# Nanobody substitutions against a putative Treponema transcriptional regulator

The surface covered by this nanobody was largely helical, with exposed isoleucines alongside a tyrosine, a serine, charged side chains and accessible backbone. It belongs to a putative transcriptional regulator from Treponema, and the sequence used may be one domain of that protein. All structures and binding effects described here were computed, and none should be taken as an experimental result.

Target sequence: MDEKNKPVINLEATAANIKDFRLRKGYSVRDLQKIFGFSSVEAIYGWEKGKYLPSIDNLIILASIYGVSVDDIIIKG

Starting nanobody: QVQLVESGGGLVQAGGSLRLSCVVSGSVSNVLVIGWYRQAPGKQRELVAAIYVLGVLKYVDSVKGRFTISKDNAKKTVYLQMNSLKPEDTADYFCNLILLRGGLVEVWGQGTQVTVSS

The predicted pose of the binder on its target:
Amino acid sequence: MDEKNKPVINLEATAANIKDFRLRKGYSVRDLQKIFGFSSVEAIYGWEKGKYLPSIDNLIILASIYGVSVDDIIIKG
Amino acid sequence: QVQLVESGGGLVQAGGSLRLSCVVSGSVSNVLVIGWYRQAPGKQRELVAAIYVLGVLKYVDSVKGRFTISKDNAKKTVYLQMNSLKPEDTADYFCNLILLRGGLVEVWGQGTQVTVSS
């Protein structure tokens, strides 16, 4: 019942975390492009630069290929 | 070596159904994605459906509710059940596998033609 308990996604920190997981797995941005079946790398750069979050569906896919949960990827605060 | 062989394509009337099969041979481990792509003449190859690691599924919007991707691990076979076919589904259909072996490795089948007549 506390307005301070509403989570706010930290877009910059989440973007950095998405990139960090990719680098730890040894994937290039082009590797992710192939995995997602995207026609370009633009979406992946957008995620890693903090322009926007991946869609819910794409977060689920990221979690599966990184071997983590969606909660591990999303940074709050 | 990993090889993919598609089958099940052919000529079918609009509203009909086909089931494509992709038999995976060779040593496969650390598979990240198994998918079906299609390519119509003069167009870029597009993802149709995929199974990601841990069983996460993806479909392109134009086939959602009509196509179903599945796999049988014992038979090392991936299926694409295509129902309510439309002429715009006419394309070469390719099985694709992405796996991790030191780096990312992508394997393609030779394709199977699907032609949907009106």

Residues are numbered sequentially along each chain, without an antibody numbering scheme. In the starting model, target I35 was shared by the binder's L32 in CDR1, Y52 in CDR2, and I98 and L104 in CDR3. CDR2 also covered target F36, I60, I61 and S64, while CDR3 reached target Y27, D31 and K34. Every substitution was made in the binder, and each design was compared with its parent sequence, the best one up to that point.

## 1. L32I and V56I

With L32I in CDR1 and V56I in CDR2, predicted affinity was essentially unchanged. I32 rested on target I35 as the leucine had, and I56 took over the valine's contact with target I60. Both substitutions kept an aliphatic side chain against an aliphatic partner, which probably explains the tolerance. The parent sequence was retained.

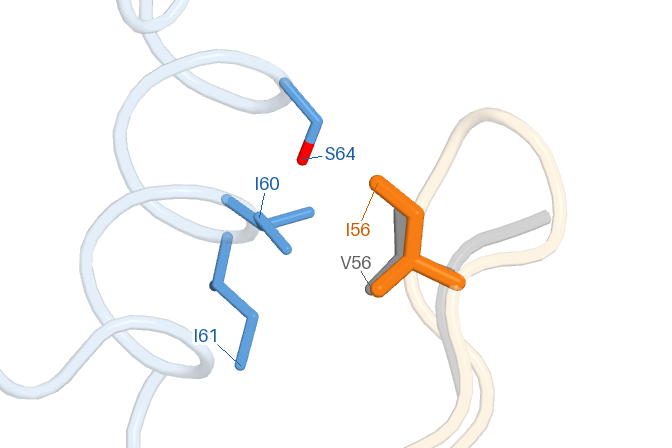
V56I beside target I60, I61 and S64, with the old side chain in gray, the new one in orange and target residues in blue. Only one of the repeated predictions is pictured each time, with dashes for its possible hydrogen bonds; the discussion ignores those that don't recur across predictions.

## 2. V53T and V56I

The CDR2 pair V53T and V56I came out level with the parent sequence in the prediction. Valine 53 had packed against target S64, whereas threonine hydrogen-bonded to it through both backbone and side chain. I56 again lay against target I60. Trading packing for polar contacts brought no net benefit, perhaps because a hydroxyl must give up water to bond, and neither substitution was kept.

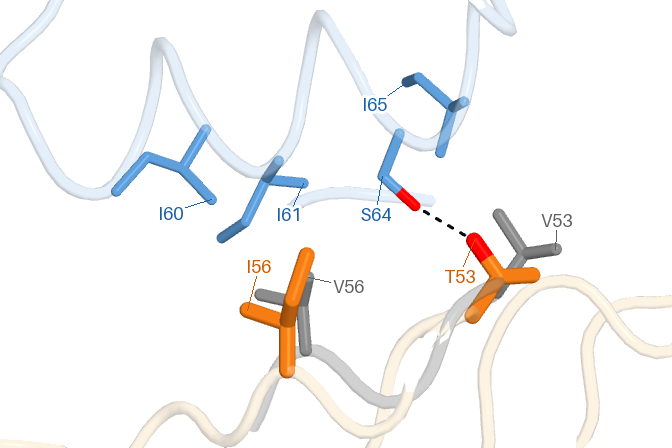
V53T and V56I with target I60, I61, S64 and I65.

## 3. V56Y and E106I

Combining V56Y in CDR2 with E106I in CDR3 made predicted affinity far lower. V56 had sat against target I60 and E106 had only grazed target K34, but the new design could not be placed on the target with confidence. Tyrosine may have been too bulky for the valine's site, and isoleucine removed a negative charge near a lysine. Either could have contributed, and both were discarded.

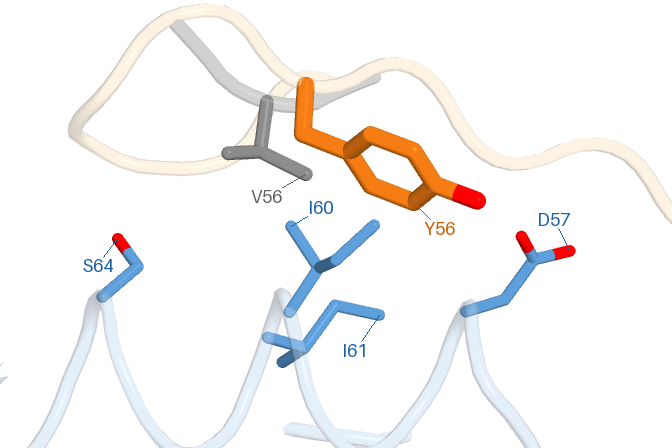
V56Y near target D57, I60, I61 and S64.

## 4. Y52I and E106D

The design carrying Y52I and E106D fell far behind in the prediction. Binder Y52 had packed on target I35 and I61 and hydrogen-bonded to the I35 backbone, while E106 was peripheral. No reliable binding mode emerged after the change. Aspartate preserved the charge at 106, so the lost aromatic ring was the likelier cause, although the pair did not prove it. The parent sequence stood.

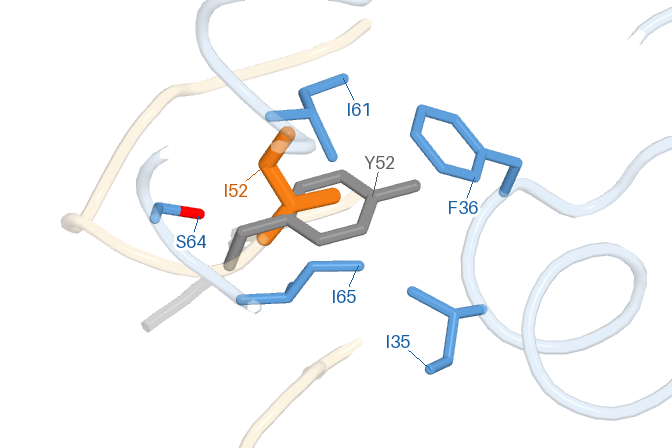
Y52I laid onto the parent's pose, with target I35, F36, I61, S64 and I65.

## 5. L32R and V56Y

Predicted affinity was far lower with L32R and V56Y, and the pair was dropped. The original side chains had met target I35 and I60 respectively; their replacements left the binder's position uncertain. Arginine brought a charge to a hydrophobic contact, which is usually costly. V56Y had now appeared in two designs that fell far behind, casting suspicion on a large ring there without isolating it.

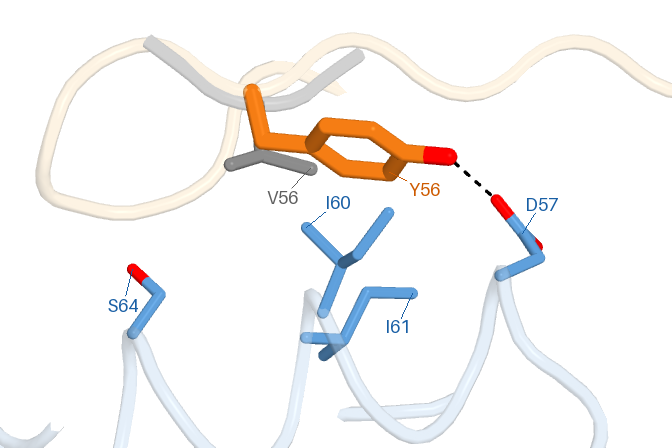
V56Y among target D57, I60, I61 and S64.

## 6. K58R and L100F

K58R in CDR2 and L100F in CDR3 together came out ahead in the prediction. R58 kept the lysine's hydrogen bond to the backbone of target F36 and added packing against target I61. F100 lay on target Y27, as the leucine had. Elsewhere, binder L32 gained contact with target Y27, and binder L104 with target K34.

Arginine's flat guanidinium group can donate hydrogen bonds while resting on a nonpolar surface, and phenylalanine offers tyrosine an aromatic partner. Either could account for the gain, and both entered the parent sequence.

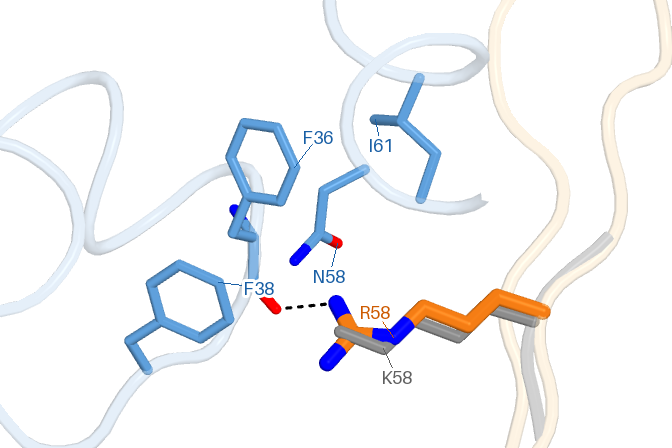
K58R with target F36, F38, N58 and I61.

## 7. V33H and V53Q

Introducing V33H in CDR1 and V53Q in CDR2 gave a far lower predicted affinity. Binder V33 had scarcely reached target I35, and histidine made a hydrogen bond to that residue's backbone. In the new parent sequence, V53 formed a backbone hydrogen bond to target S64 and packed on S64 and I65; glutamine kept the bond but lost the packing. Larger polar side chains appeared ill suited to one or both sites, despite the added bond. Neither was carried forward.

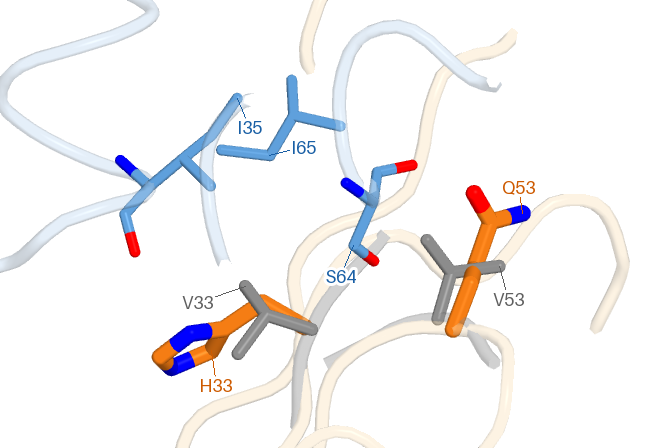
V33H and V53Q beside target I35, S64 and I65.

## 8. Y52F

On its own, Y52F left predicted affinity about the same. Removing the hydroxyl cost the hydrogen bond to the backbone of target I35, but the ring stayed on target I35 and I61 and also met F36 and I65. Binder V33 and L54 gained packing on target I35 and S64 respectively, while V53 lost its backbone bond to S64. This suggested that the ring mattered more than the hydroxyl, whose loss broader packing could offset. Tyrosine was retained.

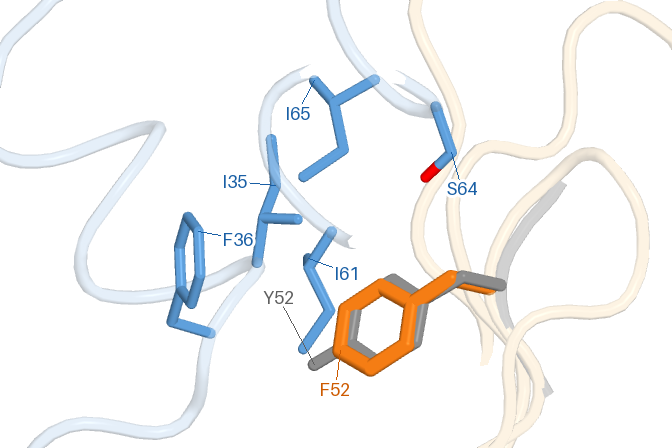
Y52F surrounded by target I35, F36, I61, S64 and I65.

## 9. V53I and E106D

The V53I and E106D design came out behind in the prediction. I53 preserved the backbone bond and packing with target S64 but lost the valine's contact with target I65. D106 packed against target K34, which the glutamate had only brushed. The larger isoleucine may have fitted less well, though the aspartate could not be excluded as a cause. The parent sequence was unchanged.

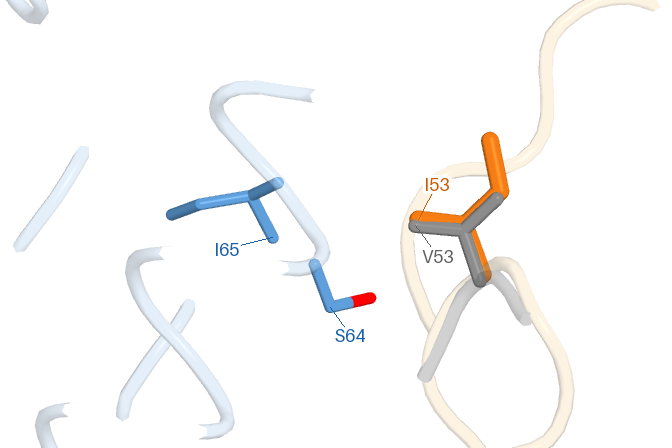
V53I next to target S64 and I65.

## 10. Y52M and I98T

Pairing Y52M with I98T in CDR3 lowered predicted affinity sharply. Both original residues had packed on target I35, with I98 also meeting target K34, and the model found no dependable arrangement without them. Flexible methionine lacks a ring's rigid face, and threonine is smaller and more polar than isoleucine. The pair probably weakened the cover over I35 from both sides and was set aside.

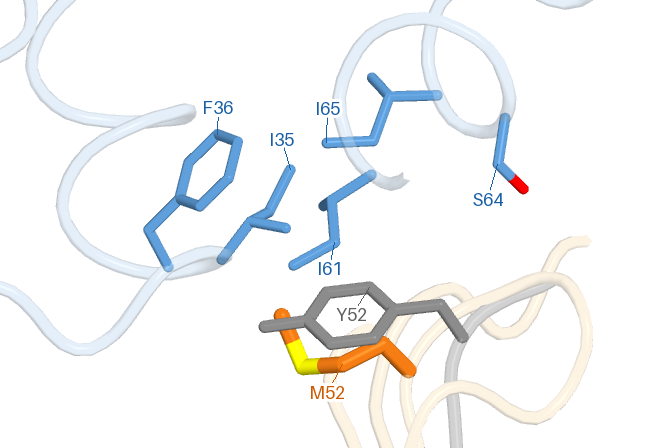
Y52M with target I35, F36, I61, S64 and I65.

## 11. V53E and V56L

Predicted affinity was lower for V53E with V56L. Glutamate lost the valine's backbone bond and packing, keeping only a marginal touch on target S64. L56 still met target I60, and binder E106 gained packing on target K34. A charged side chain plausibly suited the surface around target S64 and I65 poorly, but leucine may have shared the cost. Both valines stayed.

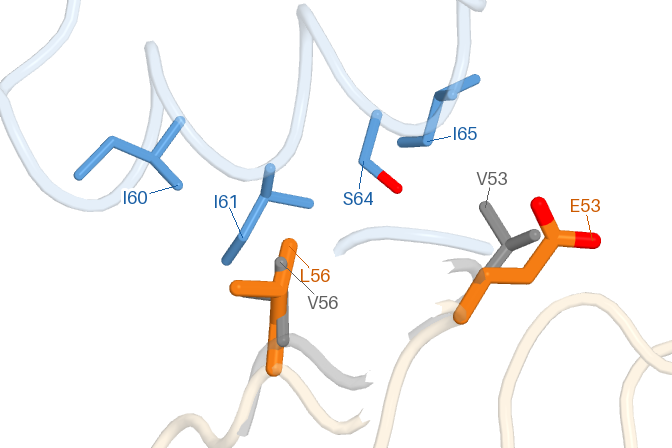
V53E and V56L near target I60, I61, S64 and I65.

## 12. V33S and V56I

V33S and V56I together made little difference to the prediction and were not adopted. Serine gave up the valine's faint contact with target I35, I56 remained on target I60, and binder V53 lost its backbone bond to target S64. Position 33 thus seemed to accept a small polar residue, and V56I had again been part of a neutral pair.

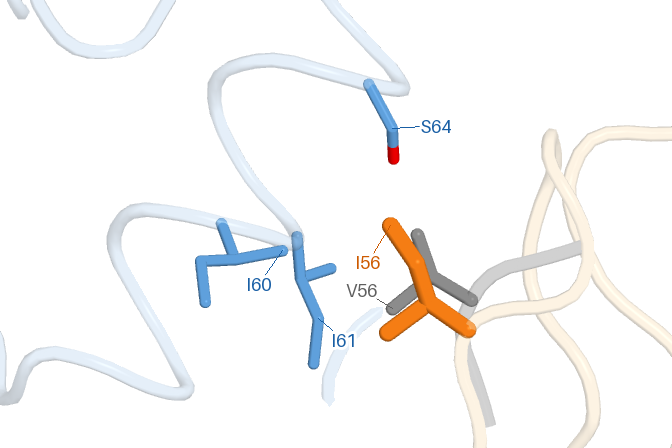
V56I alongside target I60, I61 and S64.

## 13. Y52V and L54F

With Y52V and L54F, both in CDR2, the design came out far behind in the prediction. Valine replaced the ring that had bridged target I35 and I61, and phenylalanine replaced a leucine only lightly touching target S64. The resulting complex was too uncertain to assign contacts, and the parent sequence was kept. Every design lacking an aromatic residue at 52 had behaved this way, although each carried a second substitution.

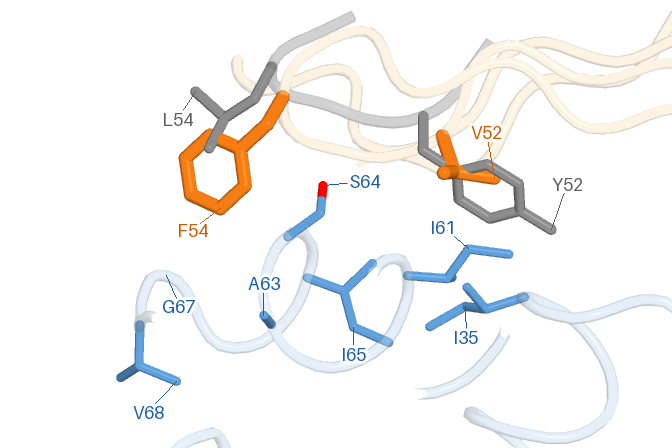
Y52V and L54F laid onto the parent's pose, with target I35, I61, A63, S64, I65, G67 and V68.

## 14. L32I and L99M

Predicted affinity was higher with L32I and the CDR3 substitution L99M, and both joined the parent sequence. I32 kept the leucine's contacts with target Y27 and I35 and extended to target I65. Neither leucine nor methionine at 99 touched the target consistently. Isoleucine's branching may have fitted the hydrophobic patch better, but L32I had been part of a neutral pair in design 1, so an indirect effect of M99 on its loop remained possible.

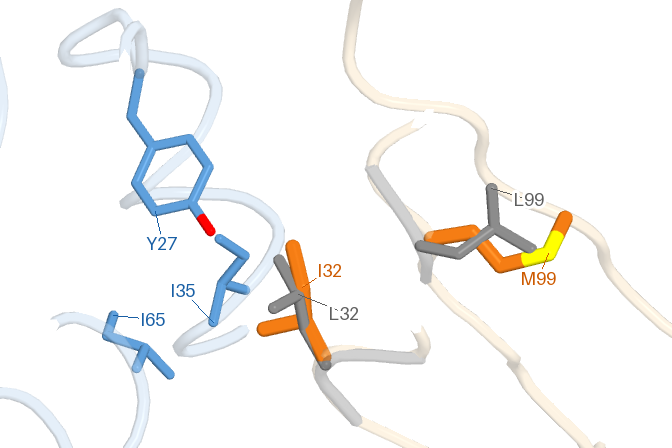
L32I and L99M with target Y27, I35 and I65.

## 15. L54G

The single substitution L54G came out ahead in the prediction and was carried forward. Leucine and glycine both made only glancing contact with target S64, so the contacts did not explain the gain. Glycine may have eased the CDR2 turn, since it permits backbone angles that other residues disfavor, or removed an exposed hydrophobic group that contributed little.

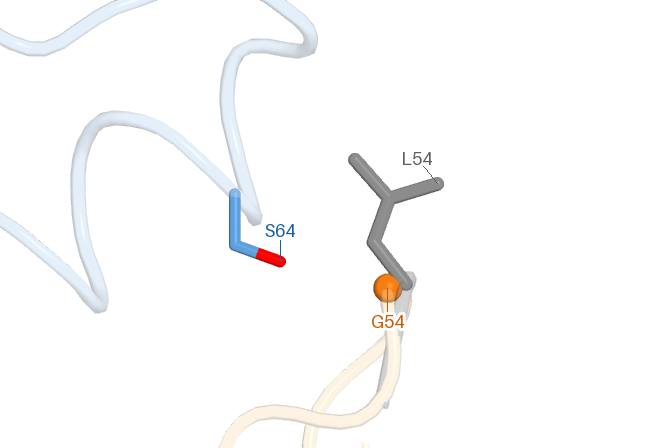
L54G beside target S64.

## 16. V53T and V56L

Substituting V53T and V56L lowered predicted affinity, so the parent sequence was retained. T53 kept the backbone bond to target S64 but lost the valine's packing. L56 stayed on target I60, while binder F100 lost contact with target G26. V53T had been tolerated alongside V56I in an earlier background, whereas both designs containing V56L fell behind. That hinted at a preference at 56 for side chains that branch next to the backbone, as valine and isoleucine do.

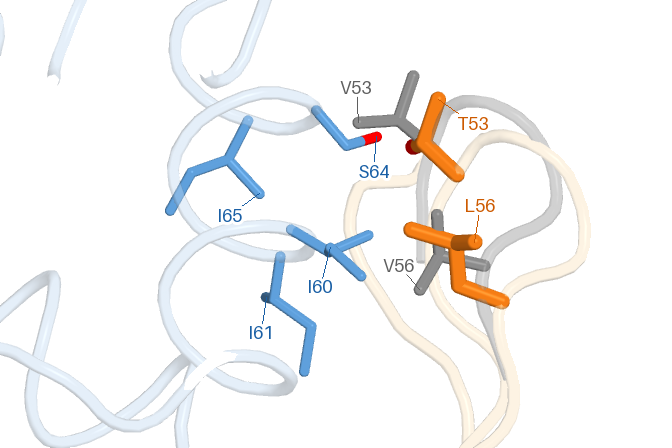
V53T and V56L with target I60, I61, S64 and I65.

## 17. I32A

I32A alone came out behind in the prediction and was not kept. Alanine still touched target I35, as isoleucine did, but a methyl group presumably buried much less of it. Binder E106 gained a salt bridge to target K34, which did not make up the difference.

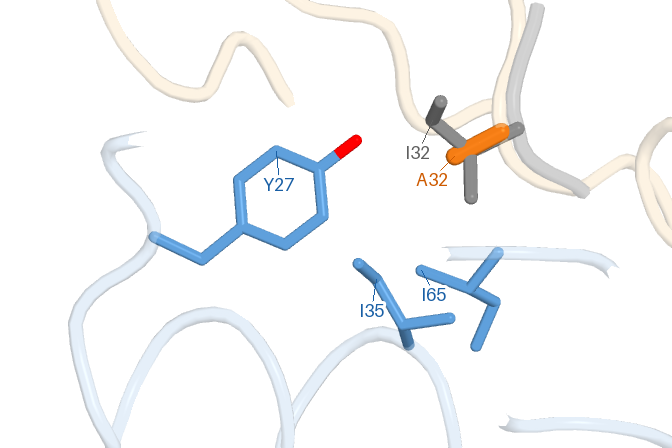
I32A near target Y27, I35 and I65.

## What the predictions favor on this target

Design 15 was the best overall, with a confidently modelled interface and a predicted affinity far higher than the starting nanobody's. It carried L32I, L54G, K58R, L99M and L100F.

Final nanobody: QVQLVESGGGLVQAGGSLRLSCVVSGSVSNVIVIGWYRQAPGKQRELVAAIYVGGVLRYVDSVKGRFTISKDNAKKTVYLQMNSLKPEDTADYFCNLIMFRGGLVEVWGQGTQVTVSS

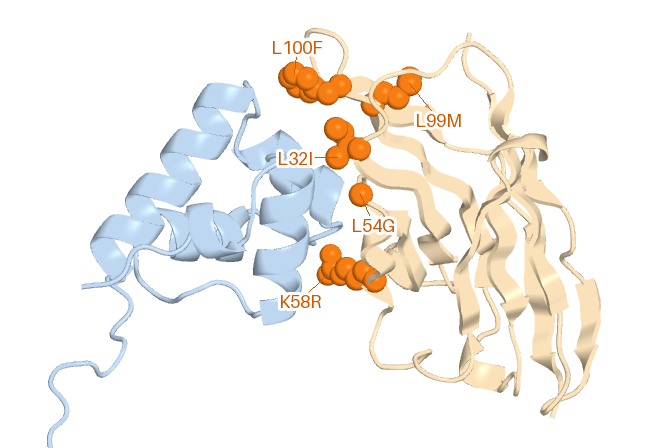
The whole final complex, with the target in pale blue, the binder in pale orange and side chains that differ from the start as orange spheres.

The predictions favored close hydrophobic cover of target I35, supplied by binder I32, V33, Y52, I98 and L104. Position 52 called for an aromatic ring spanning target I35, I61 and I65, with tyrosine and phenylalanine about equal. Position 32 favored a substantial aliphatic side chain. At the edges, the preferred combination was R58, bonded to the target F36 backbone and resting on I61, with F100 against target G26 and Y27.

The rest of CDR2 did best with compact residues: valine at 53 against target S64, glycine at 54, and valine or isoleucine at 56 against target I60. The predictions argued against alanine at 32 and, less firmly because the substitutions were paired, against a non-aromatic residue at 52, arginine at 32, larger side chains at 53, and leucine or tyrosine at 56. New hydrogen bonds and salt bridges were a poor trade when they came at the expense of hydrophobic packing.